An exposed edge of a β-strand poses a double chemical problem for a binder. Its backbone amides and carbonyls need hydrogen-bond partners in the right register, while the side chains around it need a surface of matching shape and polarity. Here the edge belongs to a Lar family restriction alleviation protein from Stenotrophomonas, and its partner is a 70-residue minibinder.

Target sequence: MSEIELKTCPFCGAKPETGPWQKHGLTVQCSSSLTDCPIGPAYSHYEPVGAAAAWNTRAPQWQPIESAPKTTRSILVWCPERQNQYMVYWDRLGAGEWRNFGGCTVLTEVPTHWQPLPAAPEAV

Starting binder: SSPEIVFKFAKDVTLEQVEKAFNQQANYKKFYRDDNGKLVEVKSPEEALRVVRETGKGIIFKPLGYKPSQ

Every structure and every change in binding described here is a computational prediction, with no measurement to confirm it.

In the starting model, the binder's first strand and the following loop run along target residues P38 to S44, held by backbone hydrogen bonds. Binder I5 and F7 rest their side chains on the target, and the binder's first helix lies against target F11, P38 and I39. Each trial edits the incumbent, the best design so far, and is judged against it. Edits always name binder residues.

Trial 1, K8->R, scores about level with the starting design. Either residue at this loop position forms backbone hydrogen bonds with target I39 and G40, and the positive charge is conserved. Neighbouring binder F9 loses its backbone bond to target I39 without an evident net cost. The edit is not kept.

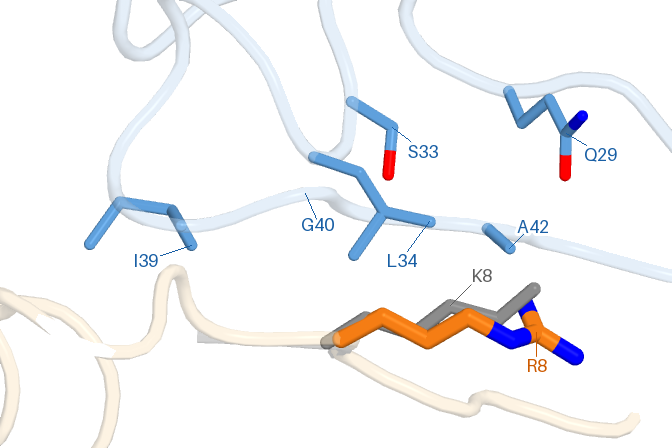
K8->R near target I39, G40 and A42, with the old side chain in gray, the new one in orange and target residues in blue. Throughout, dashed lines are the polar contacts of just the one model drawn; the text follows the consensus of the predictions, so the two can differ.

Trial 2, S2->Y/I5->L, is predicted to weaken binding. Binder S2 only grazes target H45, whereas I5, in the strand, leans on target Y43. Leucine branches farther from the backbone and may suit a strand less well, but the variant cannot be placed reliably on the target, and neither edit can be singled out.

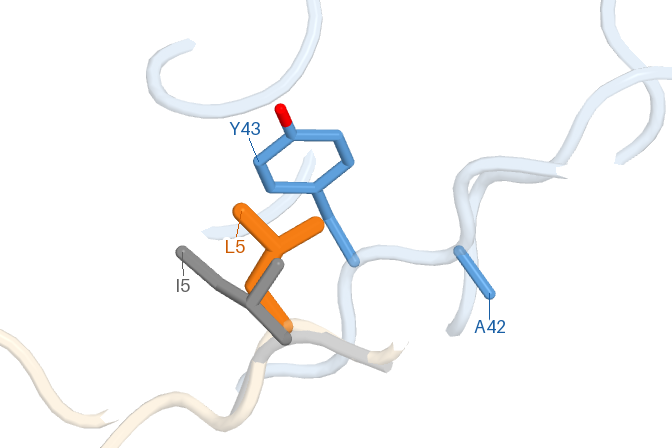
I5->L beside target A42 and Y43, with the variant superimposed on the earlier pose.

Trial 3, F7->D/Q17->N, scores far below the incumbent. Binder F7 sits among target F11, I39, P41 and Y43, and Q17 reaches from the helix to target P38. No dependable pose emerges for the variant. Putting a carboxylate in a largely nonpolar hollow is a plausible cause, though the shorter amide at position 17 may contribute.

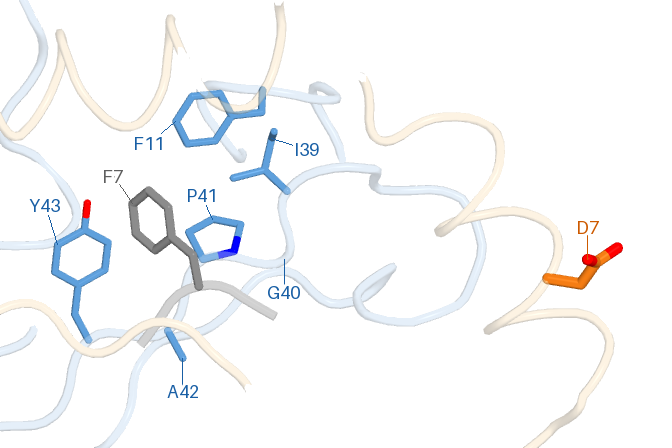
F7->D among target F11, I39, P41 and Y43, with the variant superimposed on the earlier pose.

Trial 4, E4->S/F7->I, is strongly disfavored by the calculation. Binder E4 lies against target W21 and pairs through its backbone with target S44, but the variant's contacts are uncertain. Isoleucine keeps position 7 nonpolar, so the result may reflect a need for the broad, flat ring. Shortening E4 at the same time leaves that reading unproven.

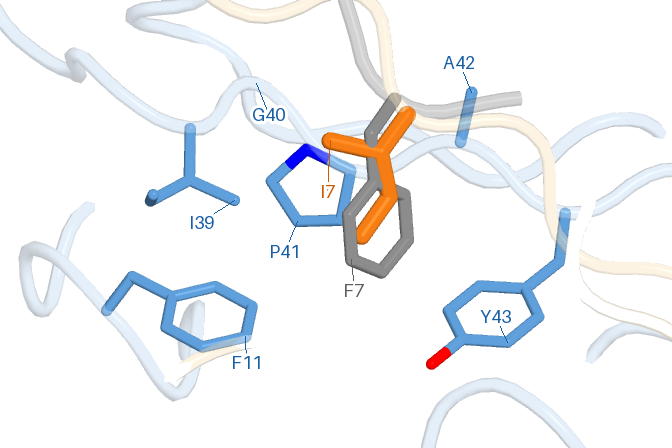
F7->I with target F11, I39, P41 and Y43.

Trial 5, A10->V, leaves predicted binding essentially unchanged. In the loop after the strand, valine retains alanine's contact and backbone bond with target P38 and also reaches target L34. The helix gains contacts with target F11 and R58, while binder V13 loses target P38. These changes may offset one another, and the starting design remains the incumbent.

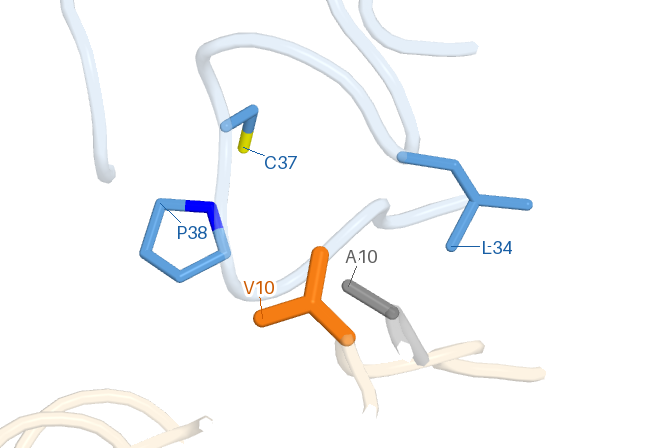
A10->V near target L34, C37 and P38.

Trial 6, A10->R, is predicted to strengthen binding. Arginine preserves the interactions with target P38, stretches along target L34 and C37, and hydrogen-bonds to the backbone of target T35. Since valine also reaches L34 without benefit, the longer chain and its polar tip probably make the difference. Binder F9 loses its backbone bond to target I39, but this variant becomes the incumbent.

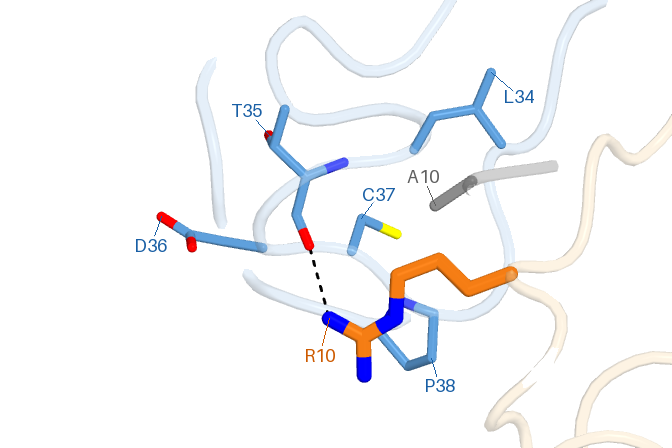
A10->R beside the target loop from L34 to P38.

Trial 7, I5->H, is predicted to diminish binding. Histidine still meets target Y43, but binder S1 loses its hydrogen bond to target H45 and binder E4 leaves target W21. A polar ring in place of a branched hydrocarbon may seat the start of the strand less well.

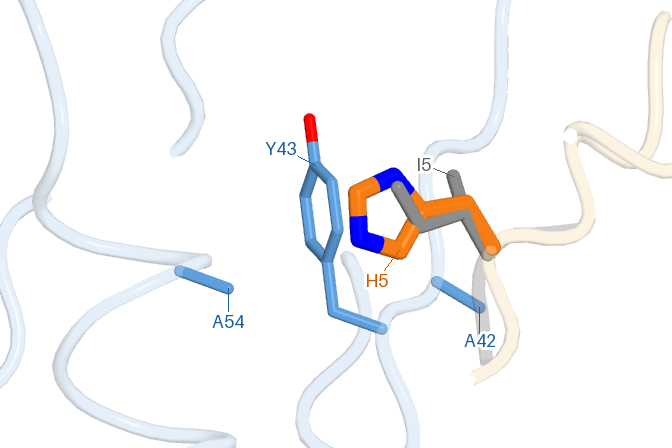
I5->H near target A42, Y43 and A54, with the old binder superimposed on the new pose.

Trial 8, I5->V, scores below the incumbent. Valine keeps both the β-branching and the contact with target Y43, and binder F9 regains its backbone bond. However, binder S1 loses its bond to target H45, and binder P3 parts from target A54. Isoleucine's extra carbon seems to help position this end of the chain, and I5 stays.

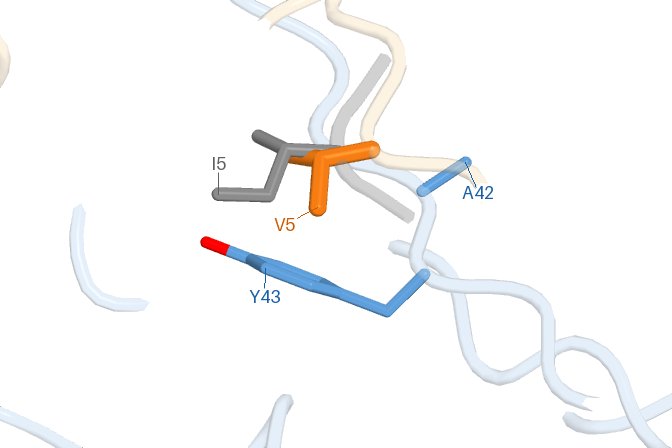
I5->V beside target A42 and Y43, with the old binder superimposed on the new pose.

Trial 9, F7->Q, is predicted to weaken binding sharply. With the ring gone from between target F11, I39, P41 and Y43, the calculation finds no convincing arrangement of the complex. This lone edit isolates the importance of position 7. A flexible amide probably fills the hollow poorly and gives up water without finding good replacement partners.

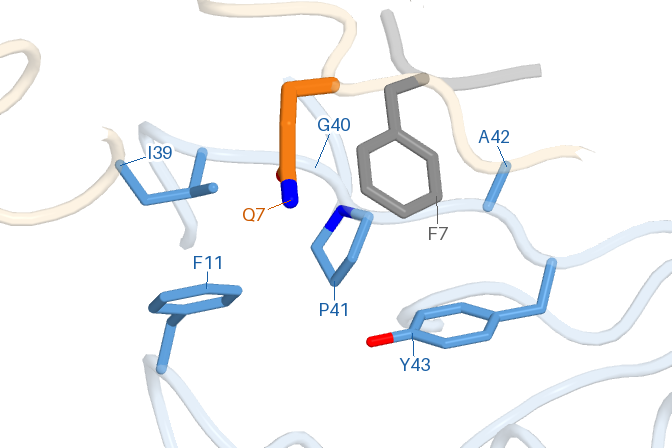
F7->Q among target F11, I39, P41 and Y43.

Trial 10, V6->I/Q24->F, is predicted to boost binding. Binder position 6 keeps its backbone bond with target A42. On the helix, Q24 touches target F11 and hydrogen-bonds to the backbone of target T57; phenylalanine trades that bond for wider contact across target P10, F11 and R58, while binder A21 loses target F11. The added aromatic surface is an attractive explanation, but isoleucine may contribute too. Both edits enter the incumbent.

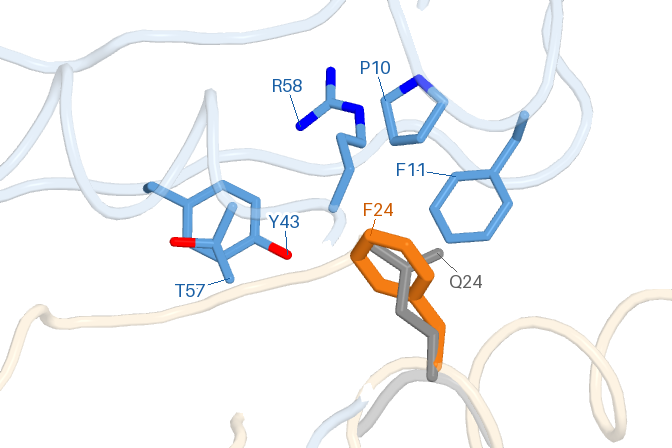
Q24->F near target P10, F11, T57 and R58, with the old binder superimposed on the new pose.

Trial 11, K8->R/F24->I, scores far below the new incumbent. The backbone bonds at binder position 8 persist. Isoleucine touches target F11 and Q61 but gives up target P10 and R58, and binder Q17 loses contact with target I39. Because K8->R is neutral in trial 1, removal of the ring is the likelier cause, although that comparison uses an earlier design.

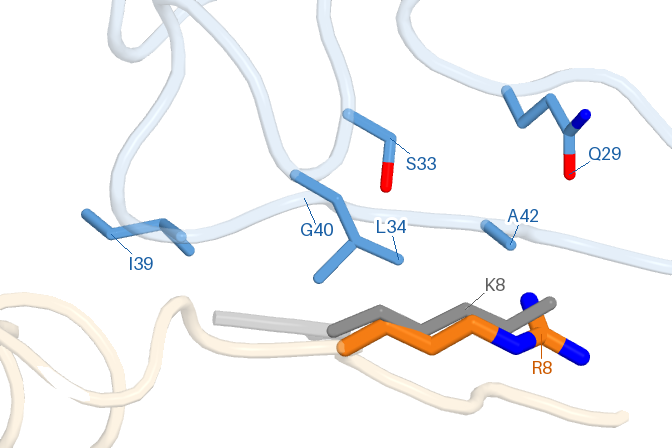
K8->R with target Q29, S33, L34, I39 and G40.

Trial 12, F9->V/Q25->L, is heavily disfavored by the calculation. Valine makes a backbone bond with target I39 but lacks phenylalanine's side-chain contact there. Binder Q25, just beyond the helix, both touches and hydrogen-bonds to target Y43, which leucine scarcely reaches. Among other shifts, binder F7 loses target Y43 and binder V13 loses target P38. Either edit could be responsible for this wider loosening.

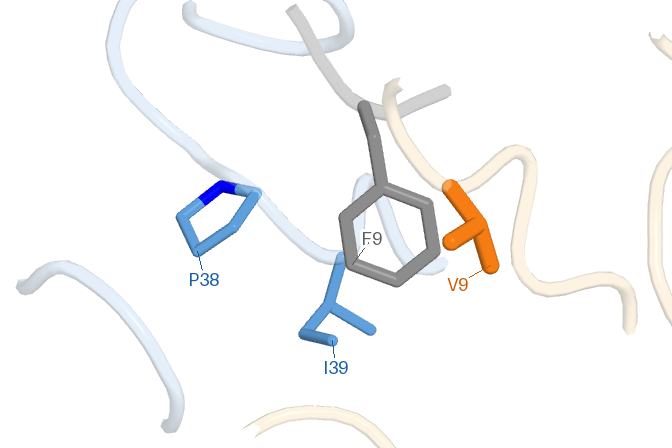
F9->V beside target P38 and I39.

Trial 13, S2->D, scores about the same as the incumbent. Serine and aspartate alike only brush target H45, and binder S1 loses its packing against target Y46. This side chain appears peripheral enough to tolerate a negative charge, and serine is retained.

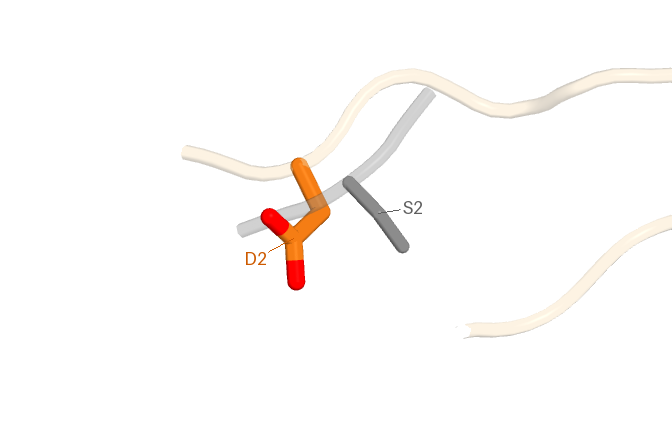
S2->D, with no target residue close enough to be drawn.

Trial 14, A21->L/L64->F, is predicted to diminish binding greatly. Binder A21 faces target I39 from the helix, and binder L64, in a loop near the C-terminus, touches target H113. Both edits add bulk where surfaces already meet, so crowding is possible, but without a trustworthy pose the contacts cannot settle it.

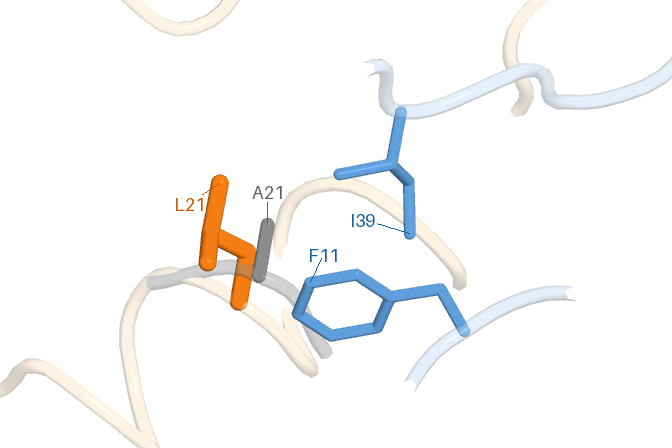
A21->L near target F11 and I39, with the variant superimposed on the earlier pose.

Trial 15, F7->P, scores far below the incumbent. The variant has no well-defined position on the target. Proline removes the aromatic ring from its hollow, and it also lacks a backbone NH and constrains the chain, so it may disturb strand pairing as well.

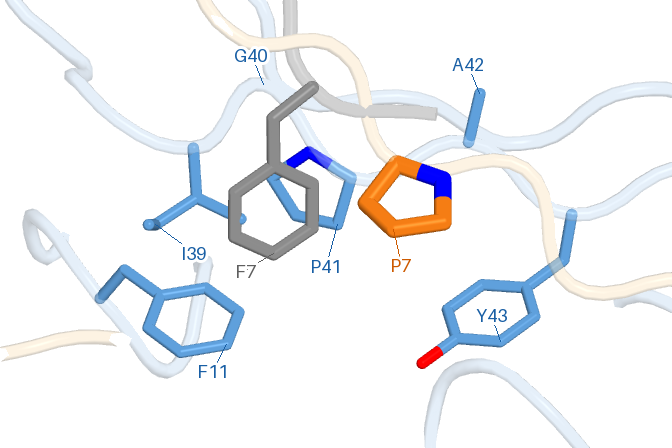
F7->P with target F11, I39, P41 and Y43.

Trial 16, F24->E/N27->M, is predicted to weaken binding by a wide margin. Glutamate keeps target F11 but loses target P10 and R58, making no salt bridge with that arginine. Binder N27, in a loop, rests against target W62 and hydrogen-bonds to its backbone, whereas methionine finds no lasting partner. Binder Q17 also loses target I39. Lost packing and lost polar contact probably both matter, in unknown proportions.

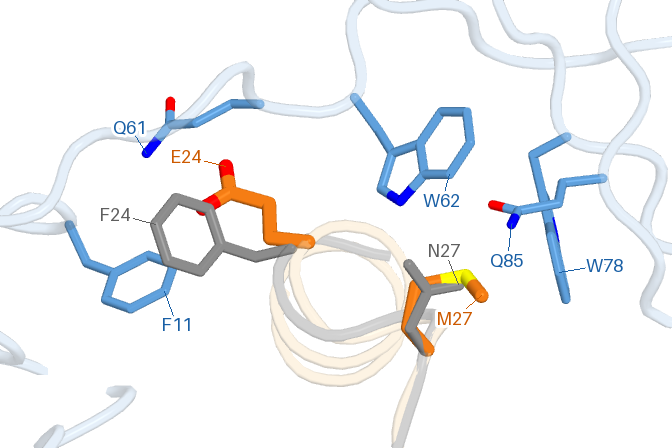
F24->E/N27->M near target F11, Q61 and W62, with the old binder superimposed on the new pose.

Trial 17, I5->M, is strongly disfavored by the calculation. Methionine still contacts target Y43, but binder S1 loses hydrogen bonds to target H45 and Y46, and binder P3 loses target A54. As with histidine and valine, the local contact survives while the N-terminus loosens, suggesting that isoleucine's exact shape matters. The contacts do not clearly explain why this penalty is larger.

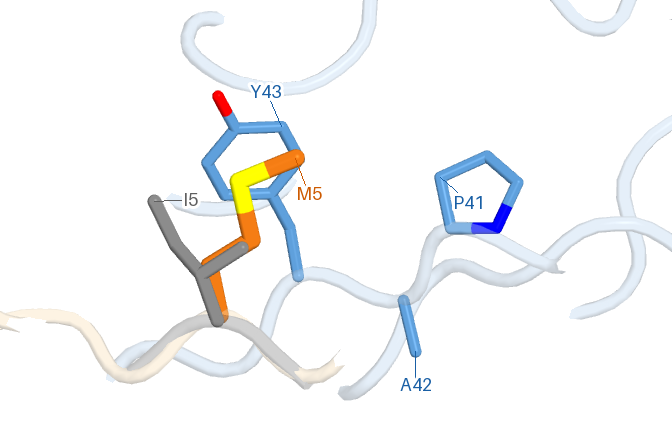
I5->M beside target P41, A42 and Y43.

Trial 18, P3->R/K8->R, scores above the incumbent. Binder P3 touches target H45 and A54; arginine gives up A54 but both lies against H45 and hydrogen-bonds to it. Binder S1 releases target H45 and Y46, while binder S2 gains packing and a backbone bond with Y46, apparently extending the strand pairing. Position 8 keeps the same backbone bonds, which points toward position 3 as the cause, though P3->R is never tested alone. Both edits are kept.

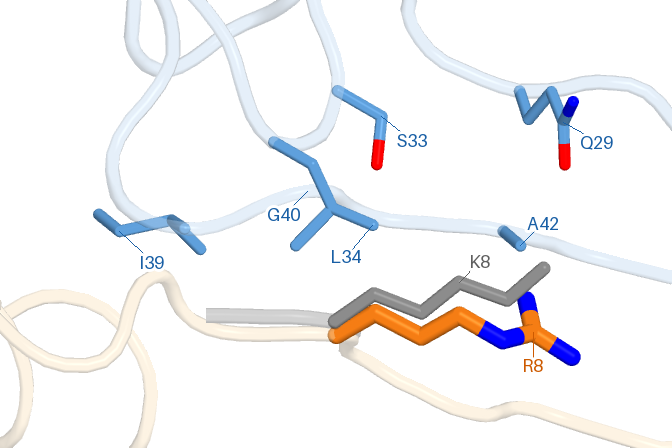
K8->R near target Q29, L34, I39, G40 and A42.

This design is the best overall. It carries P3->R/V6->I/K8->R/A10->R/Q24->F and is predicted to bind far more strongly than the starting design.

Final binder: SSREIIFRFRKDVTLEQVEKAFNFQANYKKFYRDDNGKLVEVKSPEEALRVVRETGKGIIFKPLGYKPSQ

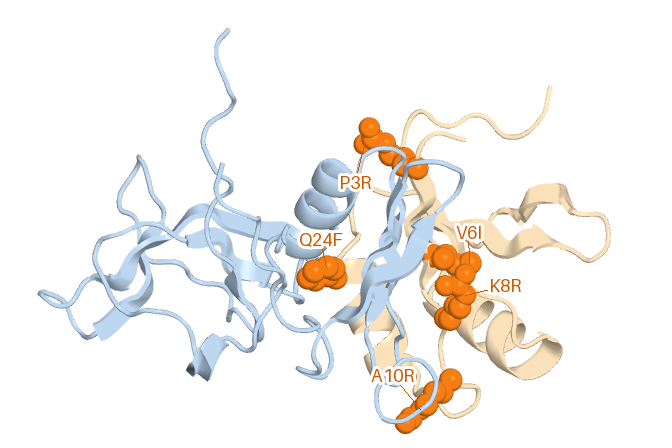
The final complex, with the target in pale blue, the binder in pale orange and side chains that differ from the start as orange spheres.

The predictions favor a binder that pairs its backbone with the target from P38 to Y46, here through binder positions 2, 4, 6, 8 and 10. Within that stretch they favor phenylalanine at position 7, filling the hollow formed by target F11, I39, P41 and Y43, and isoleucine at position 5, against target Y43. Position 10 does best with arginine, which is long enough to lie along the target loop and donate a hydrogen bond to its backbone at T35.

Evidence from paired edits is less certain, but it supports an aromatic ring at binder position 24 over target P10, F11 and R58, and a hydrogen-bonding arginine at position 3 beside target H45. It also argues for keeping binder F9 and the small A21 against target I39, and the amide of binder Q25 beside target Y43. The predictions disfavor polar residues or proline at position 7, even conservative replacements at position 5, and variants that remove the ring at position 24. Serine versus aspartate at position 2, or lysine versus arginine at position 8, makes little computed difference on its own.